Q: A histidine, the second of an adjacent pair, sits on a helix at the site we are considering. It belongs to the target, an HPt domain-containing protein from Sphingobacterium, and the design is a 94-residue helical minibinder.

Target: MNTNYSIIKTNIIQENMMSNPDLIKQFLTLYQTQLPVDFKALNDAISRGDFKDIANKAHHIKPTMIYIGANEQQKKLQKIESAAQSKNSSEIQILFKELEKDYETLTDEIDLYLKHL

Starting binder: MTEEKKEAVKIIQERKKGLEEIRKAILKAKEELLESFQNGTDMEVVVAIVKALFGIEANEEDAYYILSNKLSEAFGEAAKAYKALSELEEEIKQ

Predicted structure:
């Protein structure tokens, strides 16, 4: 039952981590530390208008979203990557603002799920 | 189930366990790489690894992201292999 989660999908996490609670804990604990670093790096690239770096930083985050079942967030990151390749700064900023809101919820959901493991 | 099928299943289960351990080791490597990047320690080693393994001369930041991405790819490939072995195991048990 996923009634407490709007971003992560616990059935997808279980499938991707072979229903191994130690692997799930190790993965999510790592990304609690890694995601703030990755998000800051993407934000900084956007602030500089460095389109190549924006695409690279968005690309880096996508696998994490896939592994936790965050499909909408993965798609937003893919759109940012594509928009950077076409140098569409306004689309990047709109999508990133949406991702910032998602990120706050995601952080809370990862913390909650870890407590229930 | 025949003794040949029982032995095949055992071998598959041993290989699946090995893939789990590989995935744990990849996460440990990613954790250590992130610590080095955040602290700015041992990044010359990371640059050297990226050059040695992939032939890419990169600054410290680029080397971090190159190696981190390669570890993520390996993590995903190990999961695909595990899934394929699980499917084969189920076919043999039927």
């Amino acid at each position: 039952m996923n009634t407490n989660y709007s971003i992560i999908k616990t059935n997808i996490i279980q499938e991707n981590m072979m229903s191994n609670p130690d692997l799930i804990k190790q993965f999510l604990t790592l990304y609690q530390t890694q995601l703030p670093v990755d998000f800051k790096a993407l934000n900084d690239a956007i602030s500089r208008g460095d389109f190549k770096d924006i695409a690279n930083k968005a690309h880096h985050i996508k696998p994490t979203m896939i592994y936790i079942g965050a499909n909408e967030q993965q798609k937003k990151l893919q759109k940012i990557e594509s928009a950077a390749q076409s140098k569409n700064s306004s689309e990047i900023q709109i999508l990133f603002k949406e991702l910032e809101k998602d990120y706050e919820t995601l952080t809370d959901e990862i913390d909650l799920y870890l407590k229930h493991l | 189930m025949t003794e040949e099928k029982k032995e095949a299943v055992k071998i598959i289960q041993e290989r699946k366990k090995g893939l789990e351990e590989i995935r744990k080791a990849i996460l440990k490597a990613k954790e250590e790489l992130l610590e080095s990047f955040q602290n700015g320690t041992d990044m010359e080693v990371v640059v050297a690894i990226v050059k040695a393994l992939f032939g890419i001369e990169a600054n410290e930041e680029d080397a971090y992201y190159i190696l981190s991405n390669k570890l993520s790819e390996a993590f995903g490939e190990a999961a695909k292999a595990y899934k394929a072995l699980s499917e084969l195991e189920e076919e043999i048990k039927q």

What kind of evidence do we have?

A: All structures and changes in binding are predictions, with nothing measured. Each step mutates the binder and is compared with the incumbent, the best design so far.

Q: The first step is A52E/N69D. Binder A52, on helix 2, has no steady target contact, while N69, on helix 3, hydrogen-bonds to target H60. What is the binding consequence?

A: Enhanced binding is predicted, and this becomes the incumbent. D69 keeps the bond and also packs against H60, E52 has no steady contact, and binder F37 gains target V37. A carboxylate may suit the histidine better than an amide, though neither mutation is tested alone.

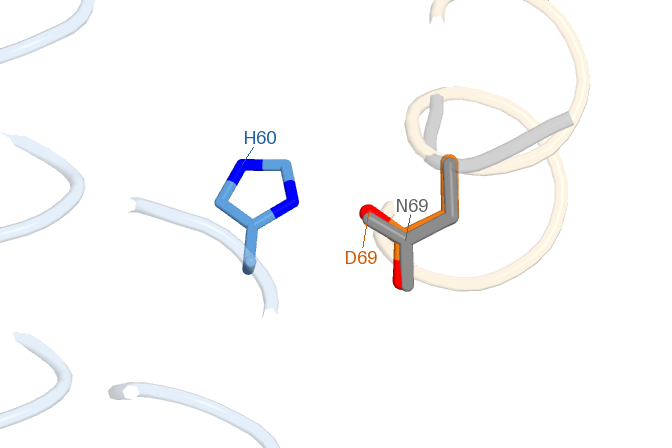
N69D beside target H60, with the old side chain gray, the new one orange and the target blue. The close-ups each come from a single predicted structure, whose polar contacts are dashed; the description keeps to bonds found in a majority of the models.

Q: On helix 1, binder K24 makes a backbone hydrogen bond with target Q26, which binder K28 only grazes. Would K24N/K28H give me a better binder?

A: No, a much worse one is predicted. Both contacts persist, while binder L34 loses target V37. These small shifts do not explain the drop.

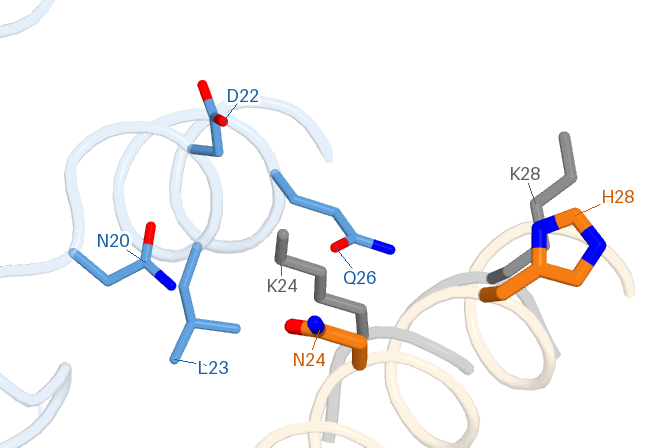
K24N/K28H with target N20, D22, L23 and Q26.

Q: Binder L34, on helix 1, rests on target T33, Q34 and V37; binder Y65, on helix 3, lies against target K57 and H60. How does L34F/Y65A look?

A: Very poor; modelled binding deteriorates sharply. F34 keeps the leucine's partners, but A65 merely brushes H60, and binder F37 loses V37. Removing the tyrosine's broad ring probably costs packing, and the bulkier F34 may contribute.

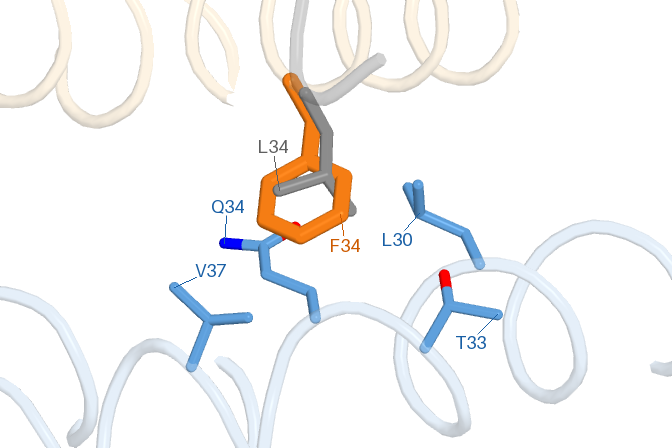
L34F with target L30, T33, Q34 and V37.

Q: Binder L27, on helix 1, packs against target Q26 and F27; binder S72, on helix 3, skims target Y31 and Y67. Does L27E/S72I bind less or more avidly?

A: Far less avidly, by prediction. E27 keeps the same neighbours, and I72 packs against target P63 and Y67, with a backbone hydrogen bond to the latter. Partly burying a carboxylate against phenylalanine plausibly outweighs any gain.

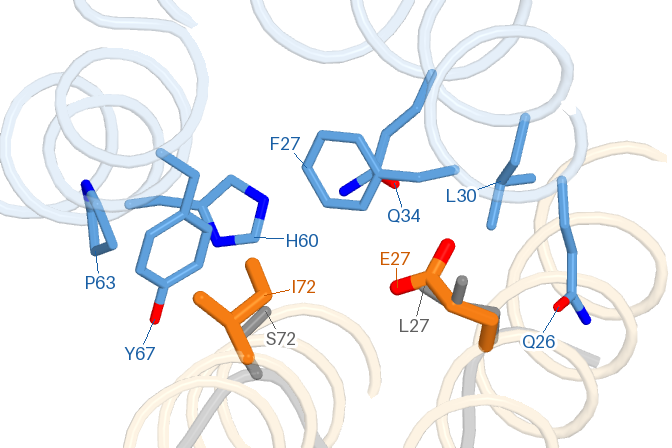
L27E/S72I with target Q26, F27, P63 and Y67.

Q: K24Y/L34H changes the lysine bonded to target Q26 and the leucine on target T33, Q34 and V37. What happens to binding?

A: Greatly reduced binding is predicted. Y24 trades Q26 for hydrogen bonds to target N20 and the L23 backbone, also packing against D22 and L23. H34 bonds to the T33 backbone, and binder F37 loses V37. The new bonds may not repay the cost of fitting two rings.

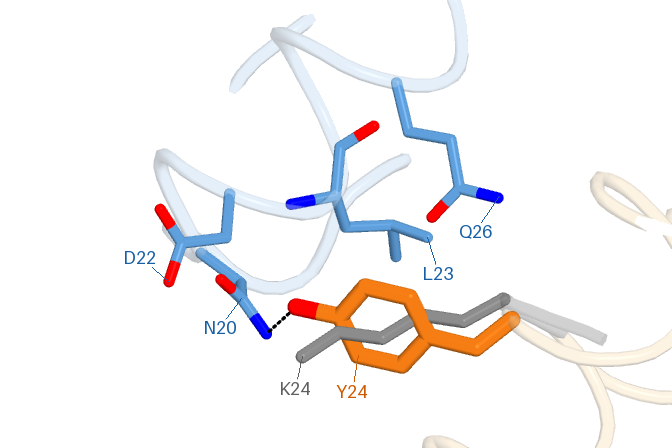
K24Y with target N20, D22, L23 and Q26.

Q: Binder L27 sits on target Q26 and F27, and binder G76, on helix 3, has a backbone hydrogen bond with target Y67. Would L27E/G76N be an improvement?

A: No, the expected binding is far worse. E27 again puts charge against F27, and N76 loses the bond, scarcely reaching Y67. Glycine may allow a close approach that asparagine obstructs, but either mutation could be responsible.

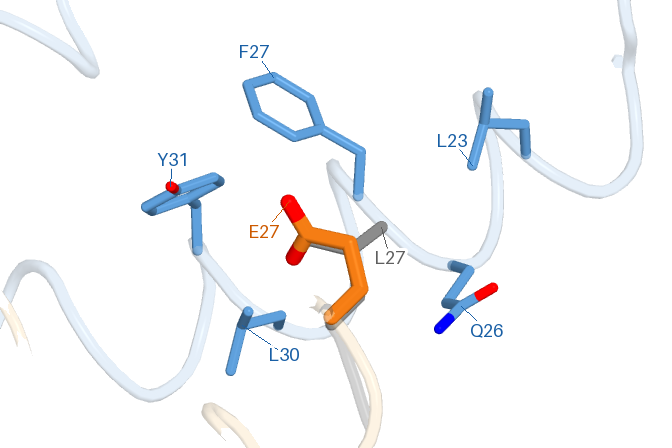
L27E with target L23, Q26, F27, L30 and Y31.

Q: Binder F75, on helix 3, nestles among target M17, L23, F27 and Y67, while binder K24 bonds to target Q26. How does K24L/F75R look?

A: Very poor, with a large predicted loss. R75 retains only M17 and F27, L24 just grazes L23 and Q26, and binder E20 loses its bond to target N20. Arginine's charge seems ill suited to that largely nonpolar cluster.

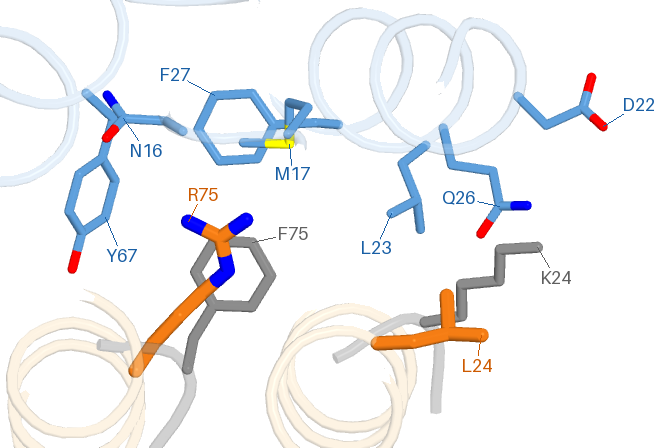
K24L/F75R with target M17, L23, Q26, F27 and Y67.

Q: Binder K28 and Y64, the latter on helix 3, only brush target Q26 and Q34, respectively. Is K28M/Y64I more or less avid?

A: Less avid, in the model. M28 still grazes Q26, I64 has no steady contact, and binder K30 loses target L30. The cause is unclear from such marginal contacts.

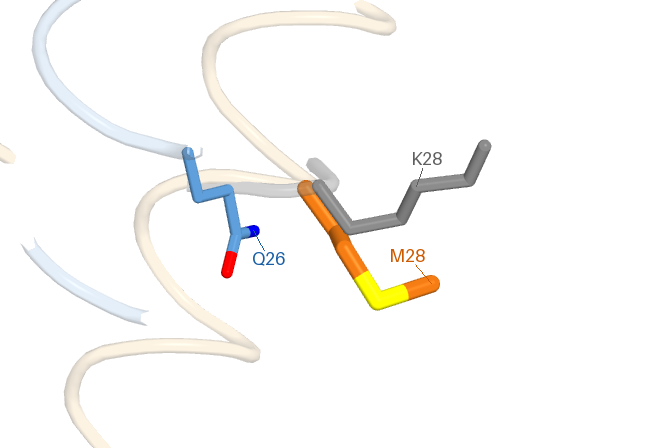
K28M beside target Q26.

Q: Binder R23, on helix 1, bonds to the backbone of target N16 and lies against M18 and L23; binder L27 covers target Q26 and F27. Summarise the effect of R23K/L27P.

A: Reduced binding is predicted. K23 keeps N16 and M18 but loses L23, and P27 keeps the leucine's partners. Proline may distort helix 1, since nearby binder E20 and K24 both lose their hydrogen bonds to the target.

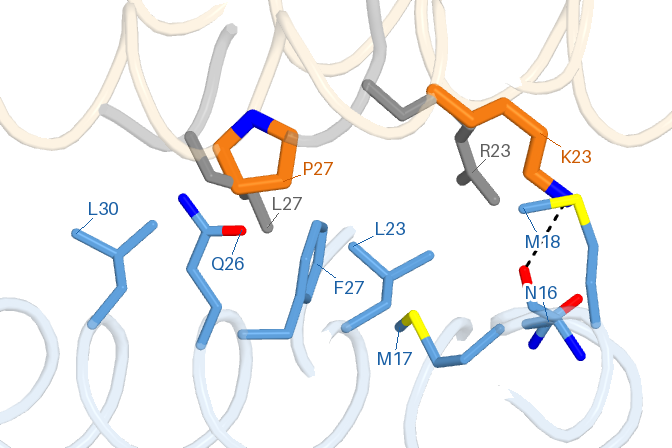
R23K/L27P with target N16, M18, L23, Q26 and F27.

Q: K24T/F75V alters the lysine bonded to target Q26 and the ring among target M17, L23, F27 and Y67. Would that give me a better binder?

A: No, a far worse one by prediction. T24 preserves the backbone bond, but V75 reaches only Y67. Valine is nonpolar, yet probably too short to span the cluster.

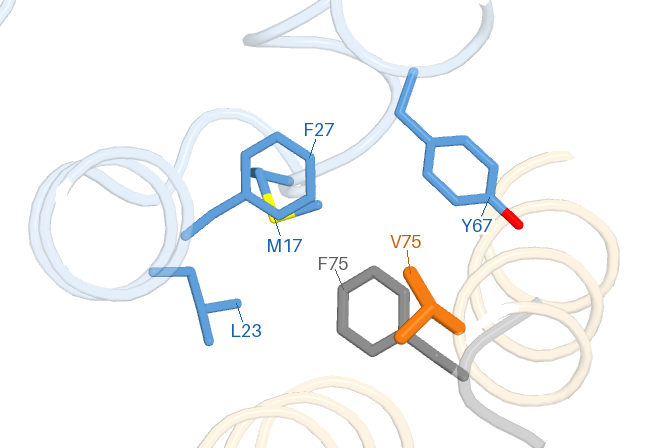
F75V with target M17, L23, F27 and Y67.

Q: Binder L27 contacts target Q26 and F27, and binder Y64 hardly meets target Q34. How does L27F/Y64W look?

A: Very poor; computed binding falls steeply. The new phenylalanine adds target M17 and L23, and W64 meets target H60. However, binder F75 loses target F27, and binder K24 loses its bond. The added bulk may crowd out existing contacts.

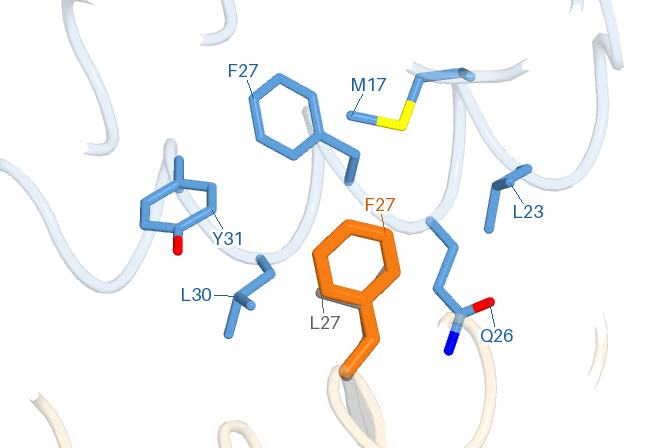
L27F with target M17, L23, Q26 and F27.

Q: Binder E31, on helix 1, skims target L30, and binder F75 fills the cluster of target M17, L23, F27 and Y67. Does E31Q/F75H bind less or more avidly?

A: Much less avidly, as modelled. Q31 settles against L30, but H75 keeps only Y67. A smaller, polar ring seems a poor substitute here, and all three pairs replacing F75 bring large predicted losses.

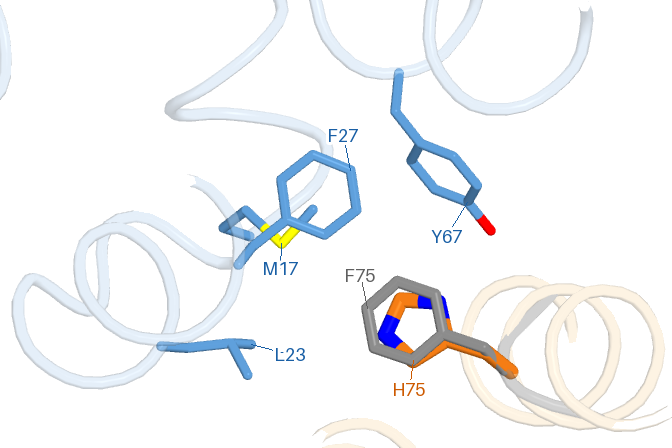
F75H with target M17, L23, F27 and Y67.

Q: Binder R23 bonds to target N16 and touches M18 and L23; binder Q38, also on helix 1, meets target V37. What does R23M/Q38I do to binding?

A: Enhanced binding is predicted, and both mutations join A52E/N69D in the incumbent. M23 gives up the bond but keeps M18 and L23, and I38 stays on V37. Binder Y65 and K83 gain hydrogen bonds to target D38 and N16, respectively. Both new side chains plausibly match their nonpolar partners better, though the credit cannot be divided.

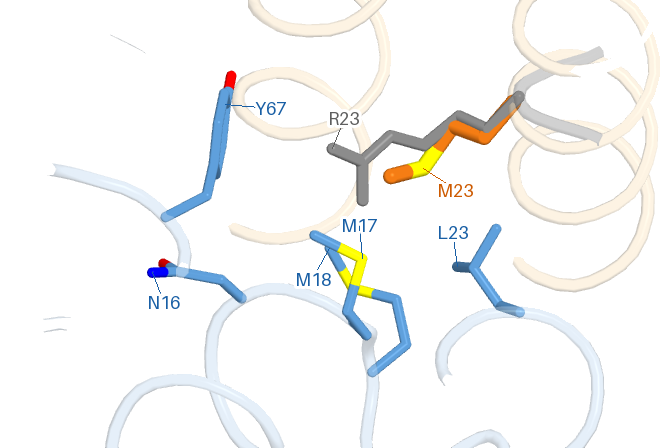
R23M with target N16, M17, M18 and L23.

Q: Binder K24 bonds to target Q26. Binder E61, on helix 3, forms a salt bridge with target K57 but lies near the like-charged D53. Would K24L/E61M give me a better binder?

A: No, a roughly equivalent one is predicted, so the incumbent stays. L24 packs against target D22, L23 and Q26, while M61 hardly reaches K57. Losing attraction and repulsion together may balance out. Tolerance of leucine here also points to F75R as the likelier problem in K24L/F75R.

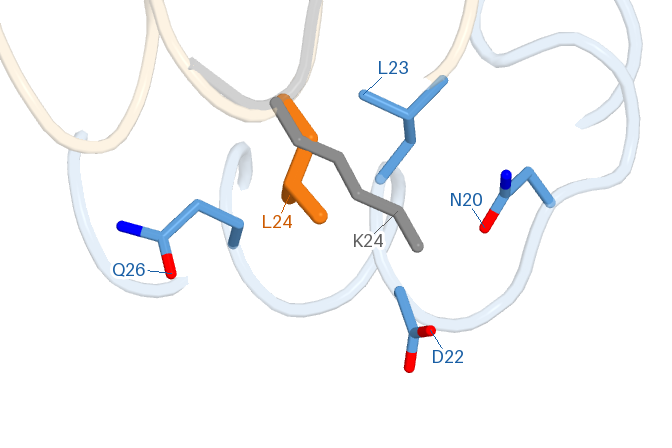
K24L with target N20, D22, L23 and Q26.

Q: Binder Y82, on helix 3, rests on target M18, and binder K24 has its bond to target Q26. How does K24Q/Y82I look?

A: Unremarkable, with predicted binding about unchanged; neither mutation is kept. Q24 retains the bond and adds packing against Q26, while I82 still meets M18. Nonpolar contact may be all that methionine needs from this position.

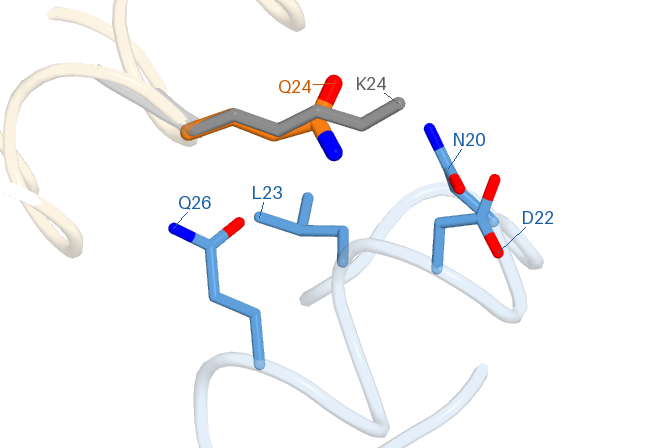
K24Q with target N20, D22, L23 and Q26.

Q: Binder F37, on helix 1, touches target V37. Binder Y65 bonds to target D38 and lies across A41, K57 and H60. Is F37H/Y65K more or less avid?

A: Less avid, by prediction. H37 only grazes V37, and K65 meets target N56 and H60, losing the other three partners. Both mutations probably sacrifice useful packing, and lysine brings positive charge toward target K57.

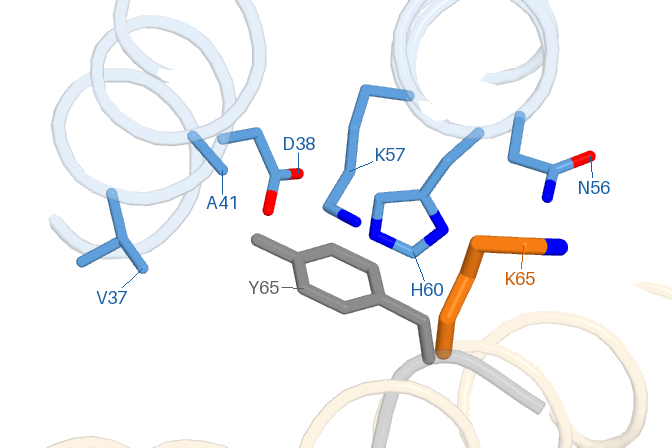
Y65K with target D38, A41, N56, K57 and H60.

Q: Binder M23 lies on target M18 and L23, and binder E31 brushes target L30. Summarise the consequence of M23Y/E31R.

A: Reduced binding is predicted. Y23 adds target M17 and a bond to the N16 backbone, while R31 bonds to target T29 and the Q26 backbone. Yet binder K24 and Y65 lose their bonds to the target. The larger side chains may shift the fit unfavourably.

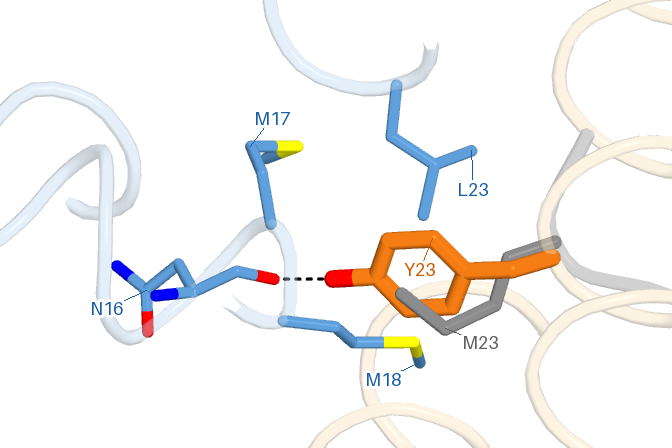
M23Y with target N16, M17, M18 and L23.

Q: Which design is best overall?

A: The incumbent carrying R23M/Q38I/A52E/N69D. It is predicted to bind far better than the starting design, with a confidently modelled interface.

Final binder: MTEEKKEAVKIIQERKKGLEEIMKAILKAKEELLESFINGTDMEVVVAIVKELFGIEANEEDAYYILSDKLSEAFGEAAKAYKALSELEEEIKQ

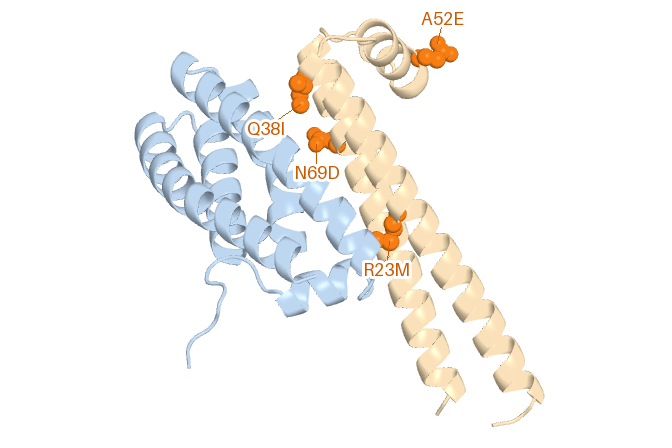
The final complex, with the target pale blue, the binder pale orange and side chains that differ from the start as orange spheres.

Q: What does this target want from a binder?

A: The predictions favor well-fitted nonpolar side chains on helices 1 and 3, though paired mutations leave individual roles inferred. Binder position 75 suits phenylalanine, spanning target M17, F27 and Y67, and position 27 suits leucine against target Q26 and F27. Methionine at binder 23 covers target M18 and L23. Binder L34, F37 and I38 line the target stretch from T33 to V37.

Around target H60, they favor tyrosine at binder 65, which also bonds to target D38, and aspartate at 69. Binder positions 24, 61 and 82 appear more forgiving, at least in certain pairings.

They argue against charged, polar or short side chains at binder 75; charge, proline or extra bulk at 27; rings at 34; and giving up Y65 or G76. Extra contacts alone are no reason to expect tighter binding, especially when they displace existing ones.